Q: The target is an archaeal universal stress protein: MRILVPIADRKLGFRALDVAIDEAKLRNWKVVVMCSLPGGDKTTSEDVERAENLLNEAVEIAKSKGVDAEKVLSVRGKGAGEDIVSFSEEIKAEMIVMGCGIVKDQFTHELRDTTKYVILNSKKPVILVK

The starting binder is a nanobody, numbered sequentially along its chain: EVQLVESGGGVVQPGGSLRLSCVASRITSDFPIFAWYRQTPGNQRDWLATITTLGRASYADSVKGRFTVSRDNAKNTVYLQMNSLRPEDTALYYCRDMNEFYWGQGTLVTVSS

Computed backbone of the complex, before any changes:
């Protein structure tokens, strides 16, 4: 049984990972850590290397805490939220644990599009981590 | 360790077709994902297509509608069917393991009149 952990950075992504590791330990489940990149002209080799390094670090953190882990780098032509929800179904994840992406400035306080999509479209439990 | 071997490259005229193959020496993930990339001299490798374990495919805009990625899990093989080839498709084509991040050695495709 598996928890899907989409990550995009070390700060919020690793806070979400820590929550997922704790949930996986309680249940003797595995974590699957995922980065989802748009591909094409907007994704550089540096973006890909950063995602690879992030995933390698995430898996090592989970393993160091005694949790089985796999990693996935997904390169897509569609939105990250759709990729996350679709992949969660393919791997039969029991839940999704991810950072709560928020846009906040002087005039805006709302969820990022990826976060909104996952909330609205996942049929599995979602834990949003701040 | 995973070794990836691409094949099927060659010389073809504009408008022609080729099918590339990528054989993985073994599968080390419960959810193997593979991607195709290509590279011209002096440039970064460009993403073309991704295929998930269950066959869900994604494509770069530059090849959508002309290229089709598929897989045969029994043979540990991924395919790239390339149709309506253009001179700008001339490149070294690589497959990649998106779980452990291994690259193949590449297969050369040349599209010329």
């Amino acid at each position: 049984m598996r928890i899907l952990v989409p990550i995009a950075d070390r700060k919020l992504g690793f806070r979400a990972l820590d929550v997922a590791i704790d949930e996986a330990k309680l249940r003797n489940w595995k974590v699957v850590v995922m980065c989802s990149l748009p591909g094409g002209d907007k994704t550089t080799s540096e973006d890909v290397e950063r995602a690879e390094n992030l995933l390698n670090e995430a898996v090592e953190i989970a393993k160091s805490k005694g949790v089985d882990a796999e990693k996935v780098l997904s390169v897509r032509g569609k939105g990250a939220g759709e990729d996350i929800v679709s992949f969660s179904e393919e791997i039969k994840a029991e839940m999704i644990v991810m950072g709560c992406g928020i846009v906040k400035d002087q005039f805006t306080h709302e969820l990022r599009d990826t976060t909104k999509y996952v909330i609205l479209n996942s049929k599995k439990p979602v834990i949003l981590v701040k | 360790e995973v070794q990836l071997v691409e094949s099927g490259g060659g010389v073809v005229q504009p408008g022609g077709s080729l099918r590339l193959s990528c054989v993985a020496s073994r599968i080390t993930s419960d959810f193997p994902i593979f991607a195709w990339y290509r590279q011209t001299p002096g440039n970064q490798r460009d993403w073309l297509a991704t295929i998930t374990t269950l066959g869900r495919a994604s494509y770069a805009d530059s090849v959508k509608g002309r290229f089709t990625v598929s897989r045969d899990n029994a043979k540990n093989t991924v395919y790239l069917q390339m149709n309506s080839l253009r001179p700008e498709d001339t490149a070294l084509y690589y497959c990649r393991d998106m779980n452990e991040f291994y690259w193949g050695q590449g297969t050369l495709v040349t599209v010329s009149s």

A: All the structures and binding effects here are computed rather than measured, so they may be mistaken.

Q: What does the first trial, I33M in the binder's CDR1, do?

A: Predicted binding is greatly reduced. I33 rests against target V72 and F87, whereas M33 lies by target T43 and V48, with the nanobody docked differently. In this sequence, flexible methionine may hold the original arrangement less well than branched isoleucine. The starting design remains the parent sequence, the one on which the next mutation is made.

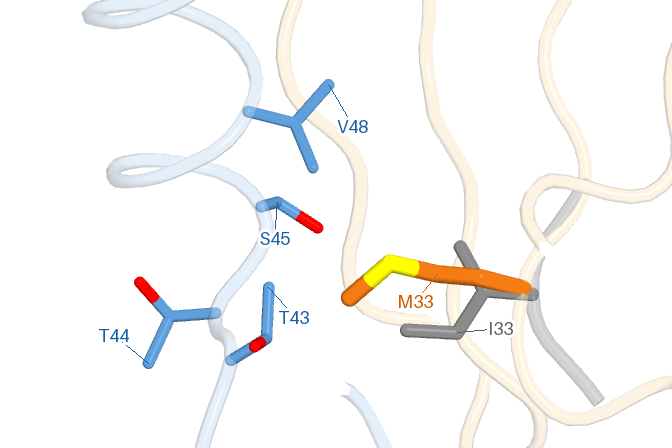
I33M near target T43 and V48, with the old binder laid onto the new pose; the old side chain is gray, the new one orange and target residues blue. In every panel, a dashed line is a polar contact in that particular model; the text follows the consensus of the predictions, so the two can differ.

Q: What about F101N, in CDR3?

A: It comes out far behind in the prediction. The F101 ring sits among target E52, L55, K71 and L73, where a helix meets a strand. With asparagine, the binder cannot be placed reliably. A small polar amide is probably a poor substitute for a ring that covers leucines.

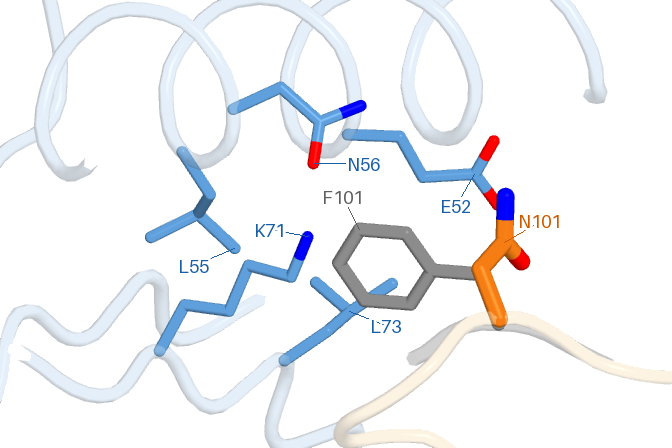
F101N laid onto the earlier design's pose, beside target E52, L55, K71 and L73.

Q: How does L54D in CDR2 fare?

A: It brings a large predicted loss. L54 leans on target E90, while D54 finds no lasting partner and the binder takes a different pose. Placing one carboxylate beside another plausibly causes repulsion.

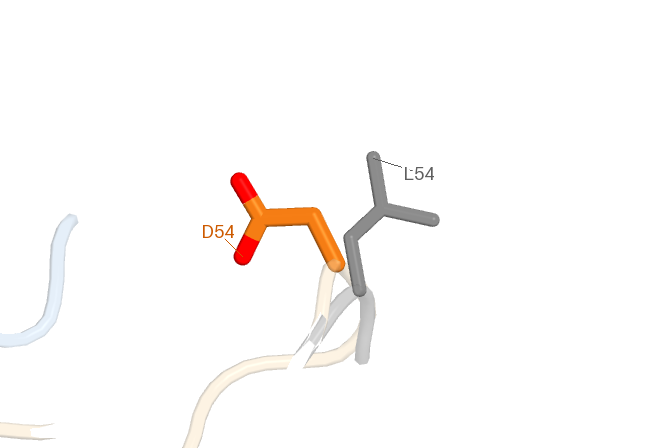
L54D with the old binder laid onto the new pose and no target residue near enough to draw.

Q: And S29R, in CDR1?

A: The modelled interface deteriorates sharply. S29 donates a hydrogen bond to target E70, and the arginine variant has no dependable docking. Although the opposite charge looks suitable for E70, the long side chain may not fit where serine does.

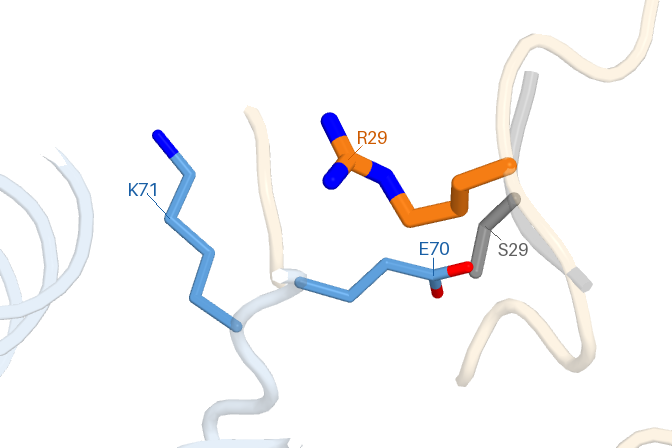
S29R laid onto the earlier design's pose, near target E70 and K71.

Q: What happens with I33Y?

A: Predicted binding is essentially unchanged. Tyrosine keeps the contacts with target V72 and F87 and also reaches S74. Meanwhile, binder R56 loses its salt bridge to target D83 and its packing against S86 and E90, and comes near the like charge of target K78. These changes may cancel out. The parent sequence keeps I33.

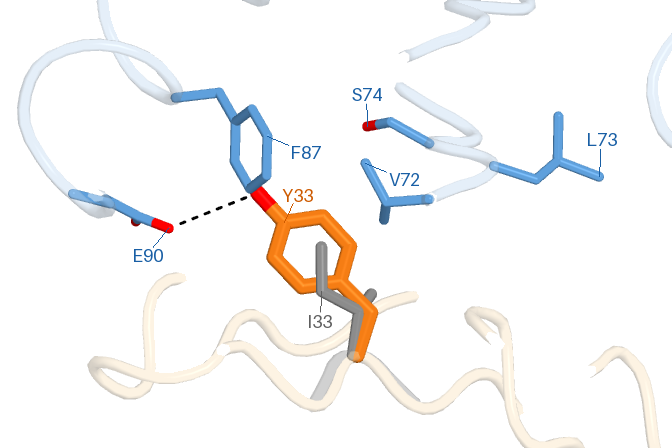
I33Y with target V72, S74, F87 and E90.

Q: What does S58D do in CDR2?

A: The modelled interface improves. S58 touches only target R76, but D58 lies along R76, G77 and K78 and hydrogen-bonds to the backbone of G77 and K78. A carboxylate suits a loop with exposed backbone NH groups and basic side chains nearby, which probably explains the gain. S58D joins the parent sequence.

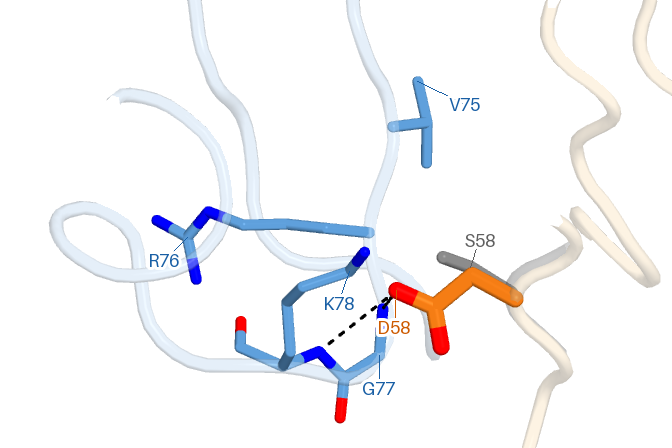
S58D beside target V75, R76, G77 and K78.

Q: With D58 in place, how does I33M fare?

A: This time it comes out ahead in the prediction. In this parent sequence I33 touches only target F87, while M33 spans V72, S74 and F87. Only S58D distinguishes this from the first trial, so the aspartate may steady the pose enough for methionine to settle into the patch. A mutation's effect can depend on the rest of the sequence. I33M is carried forward.

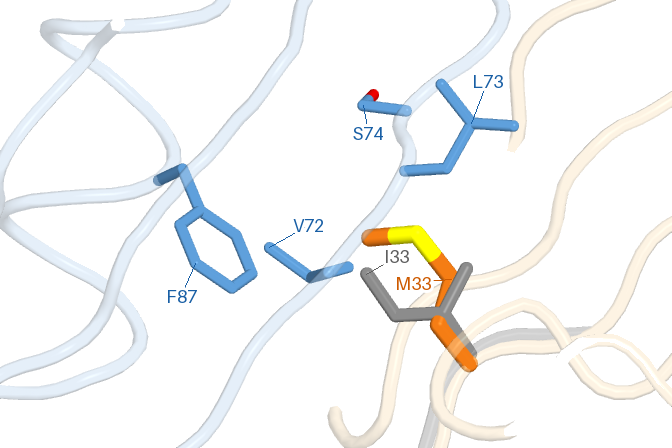
I33M with target V72, L73, S74 and F87.

Q: What is the result of F101R?

A: It is predicted to destabilize the complex severely. Arginine forms a salt bridge with target E52 but gives up the ring's packing against E52, L55, K71 and L73. The charge pair apparently cannot pay for the nonpolar contact lost.

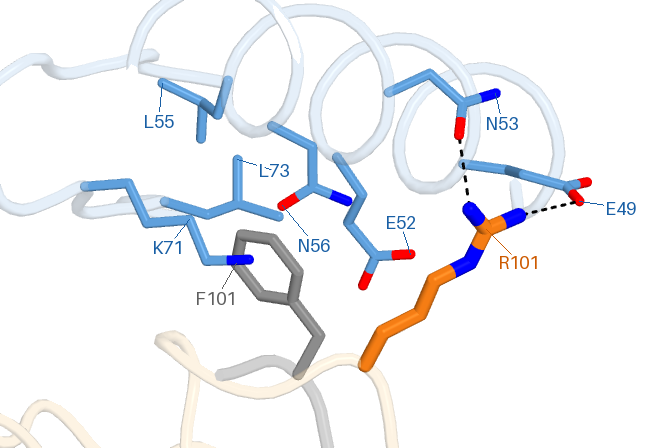
F101R among target E52, L55, K71 and L73.

Q: And F101I at the same position?

A: That is a large predicted loss. The ring's fit between the target's helix and strand gives way to a complex with no trustworthy arrangement. Isoleucine is hydrophobic too, so the size and flat shape of phenylalanine seem to matter as well.

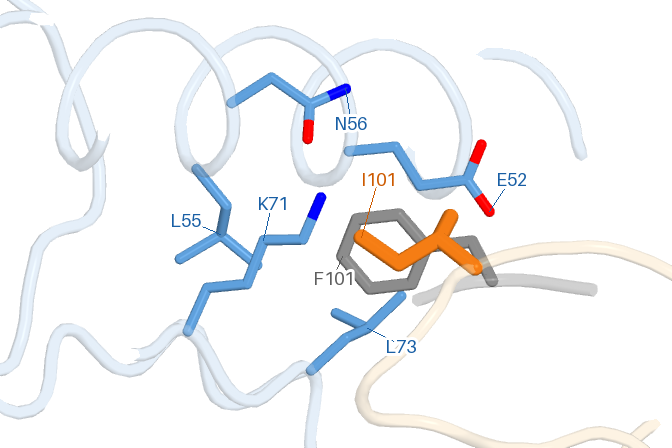
F101I near target E52, L55, K71 and L73.

Q: How does F101N do on the current parent sequence?

A: Predicted binding is again greatly reduced. Asparagine touches target E52 but does not reach L55, K71 or L73 as the ring does. Having D58 and M33 does not rescue this mutation, and F101 stays.

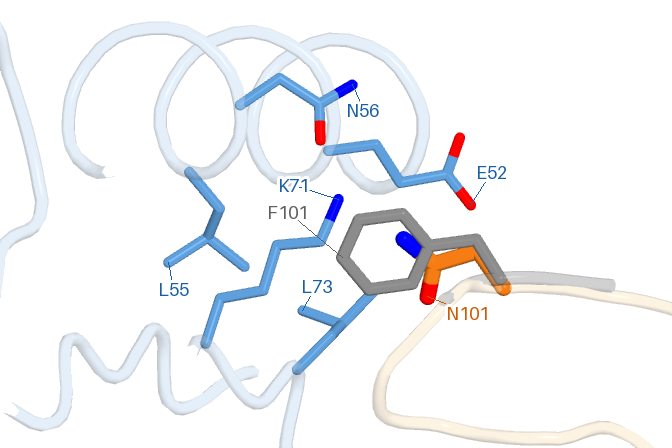
F101N with target E52, L55, N56, K71 and L73.

Q: What about D58Y?

A: It falls far behind in the prediction. In the parent sequence, D58 nestles against target R76, G77 and K78 and bonds to the G77 backbone. The tyrosine variant's placement is uncertain. A bulky, neutral ring presumably cannot reproduce the short carboxylate's grip on that loop.

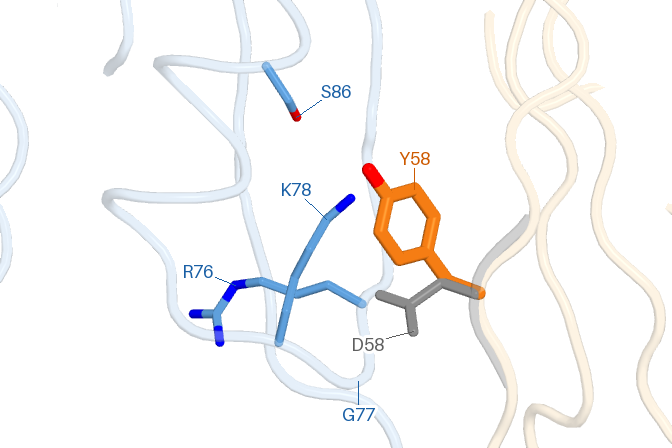
D58Y laid onto the earlier design's pose, by target R76, G77, K78 and S86.

Q: What does M98D in CDR3 do?

A: The modelled interface deteriorates badly. M98 lies against target L73 and shares a backbone-to-backbone hydrogen bond with it, while the variant yields no convincing pose. Aspartate could in principle make the same backbone bond, so the likelier problem is a charge pressed against leucine.

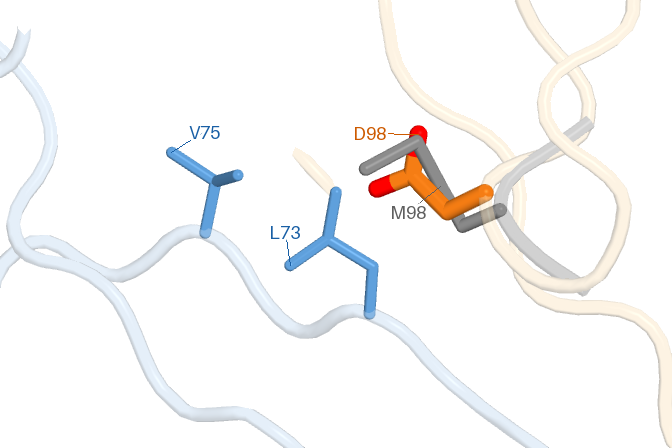
M98D laid onto the earlier design's pose, next to target L73 and V75.

Q: And E100I, in the same loop?

A: Predicted binding drops steeply. E100 forms a salt bridge with target K71, whereas isoleucine makes no consistent contact. The pose shifts, and hydrogen bonds disappear from binder S29 to target E70, binder Q44 to the target S45 backbone, and binder N99 to the target K71 backbone. The salt bridge may help align the wider interface.

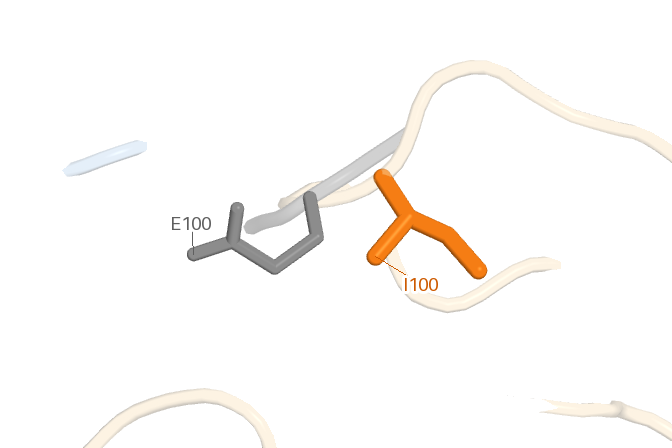
E100I with the old binder laid onto the new pose and no target residue within drawing range.

Q: How does F101K turn out?

A: It is predicted to destabilize the complex strongly. Lysine only grazes target E52, leaving the ring's place against L55, K71 and L73 unfilled, and binder E100 loses its salt bridge to target K71. As with arginine, a positive charge near E52 seems no replacement for aromatic packing.

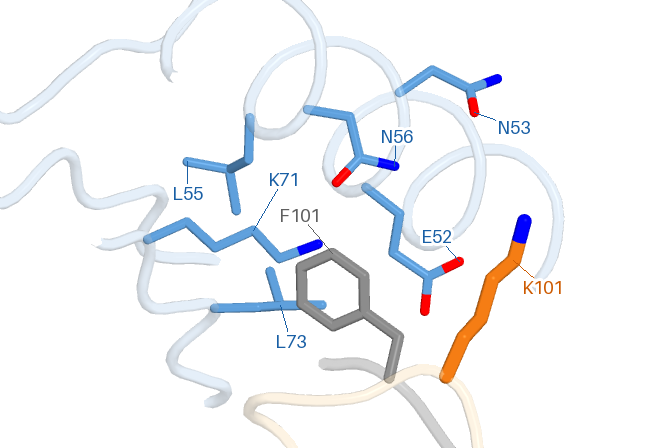
F101K near target E52, L55, K71 and L73.

Q: What happens with N99S, also in CDR3?

A: It comes out behind in the prediction. N99 hydrogen-bonds to the backbone of target K71, while serine merely brushes K71 and V72. It is probably too short to make that bond, and N99 stays.

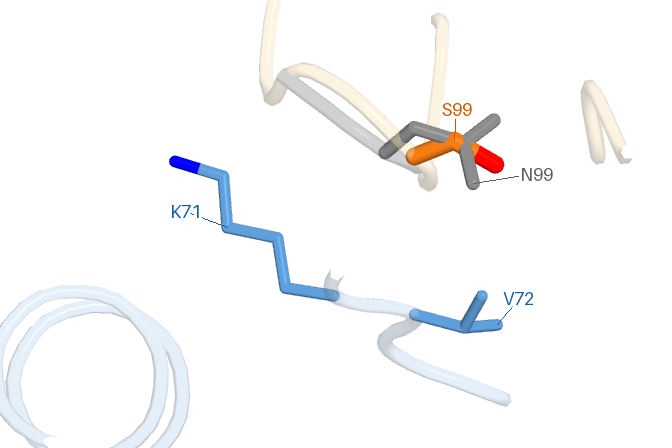
N99S beside target K71 and V72.

Q: Back in CDR2, what does L54F do?

A: The prediction is about level. Phenylalanine rests on target E90 as leucine does, but the backbone hydrogen bonds from binder positions 53 and 54 to E90 are lost. Binder R56 gains a salt bridge with target D83 and contact with S86, while also nearing the positive K78. The trade appears even, and the parent sequence keeps L54.

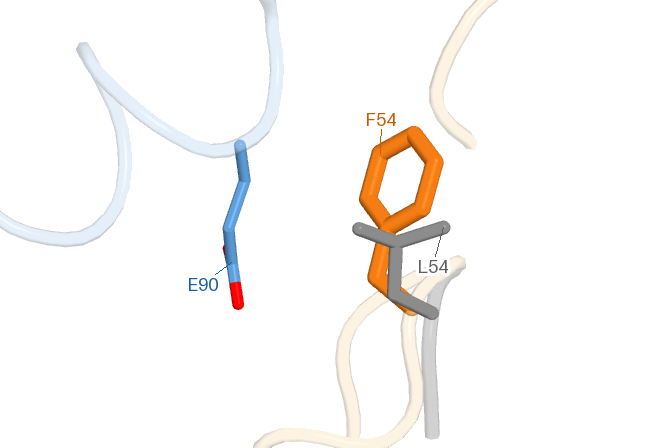
L54F next to target E90.

Q: And its neighbour, T53Y?

A: That gives a predicted gain. T53 bonds through its backbone to target E90, yet Y53 has no persistent contact with the target, so the contacts do not explain the improvement. T53Y enters the parent sequence.

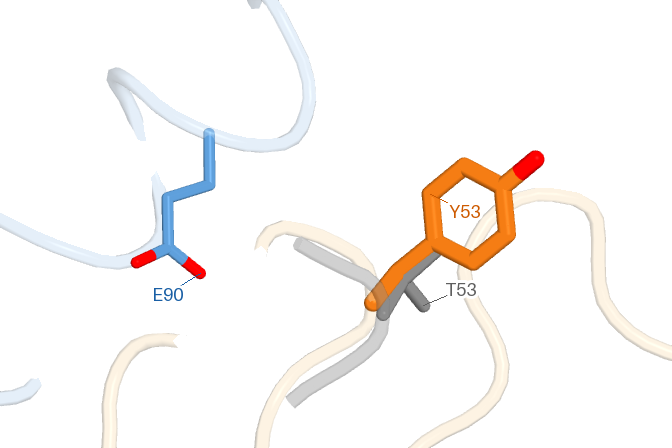
T53Y with target E90.

Q: What is the effect of D30W in CDR1?

A: Predicted binding stays about the same. D30 makes a salt bridge with target K30 but sits near the like charge of target E70. Tryptophan removes both interactions, keeps the backbone hydrogen bond to E70, and spreads over target K30, V32, D68, A69 and E70. Binder F31 gains a backbone bond to E70 as binder S29 loses its own bond there. The broader contact seems only to offset what is lost, so D30 stays.

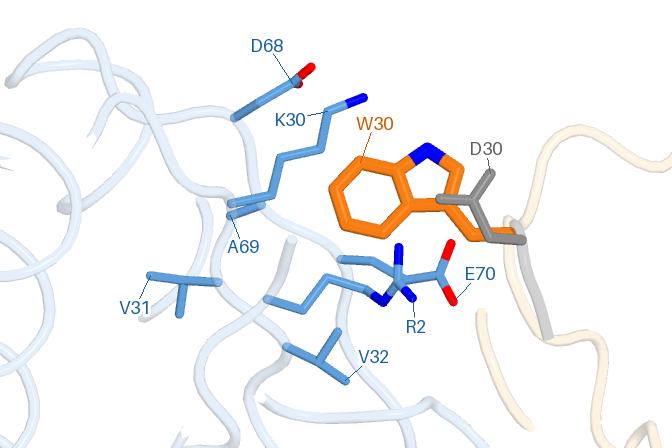
D30W against target K30, V32, D68, A69 and E70.

Q: Which design is best overall?

A: The one carrying I33M, T53Y and S58D, which comes out far ahead of the start in the prediction and has a confidently modelled interface. Its sequence is: EVQLVESGGGVVQPGGSLRLSCVASRITSDFPMFAWYRQTPGNQRDWLATITYLGRADYADSVKGRFTVSRDNAKNTVYLQMNSLRPEDTALYYCRDMNEFYWGQGTLVTVSS

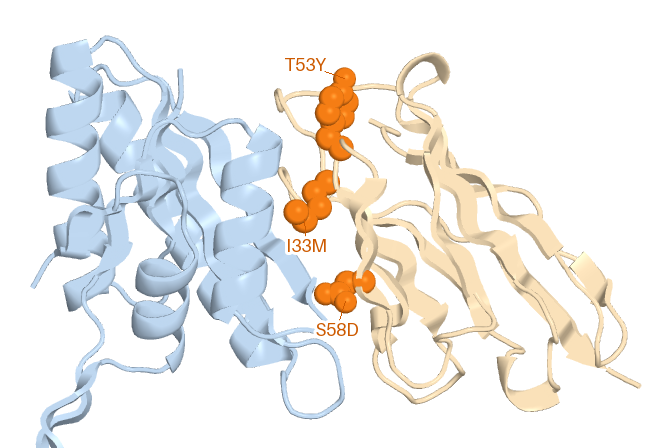
The whole final complex, with the target pale blue, the binder pale orange and the I33M, T53Y and S58D side chains as orange spheres.

Q: What does this target want from a binder?

A: The predictions favor a binder that follows the target strand from E70 to R76 and covers the nonpolar patches beside it. In CDR3, that means phenylalanine at 101 against target L55 and L73, a nonpolar methionine at 98 on L73, asparagine at 99 to reach the K71 backbone, and glutamate at 100 to pair with K71's charge.

In CDR2 they favor aspartate at 58 against the target's G77 and K78 loop. With that present, methionine at binder position 33 suits target V72, S74 and F87. A small hydrogen-bonding serine is preferred to arginine at 29, and tyrosine at 53 helps for reasons the contacts leave open. Binder F31, W47, T50, T52, R56 and R96 also contact the target, but their alternatives are untested.

The aromatic replacements tried at binder positions 30, 33 and 54 are tolerated without predicted benefit. The predictions argue against aspartate beside target E90 or L73, bulky residues at binder positions 29 and 58, removing the charge of E100, and trading the F101 ring for a polar, basic or branched side chain.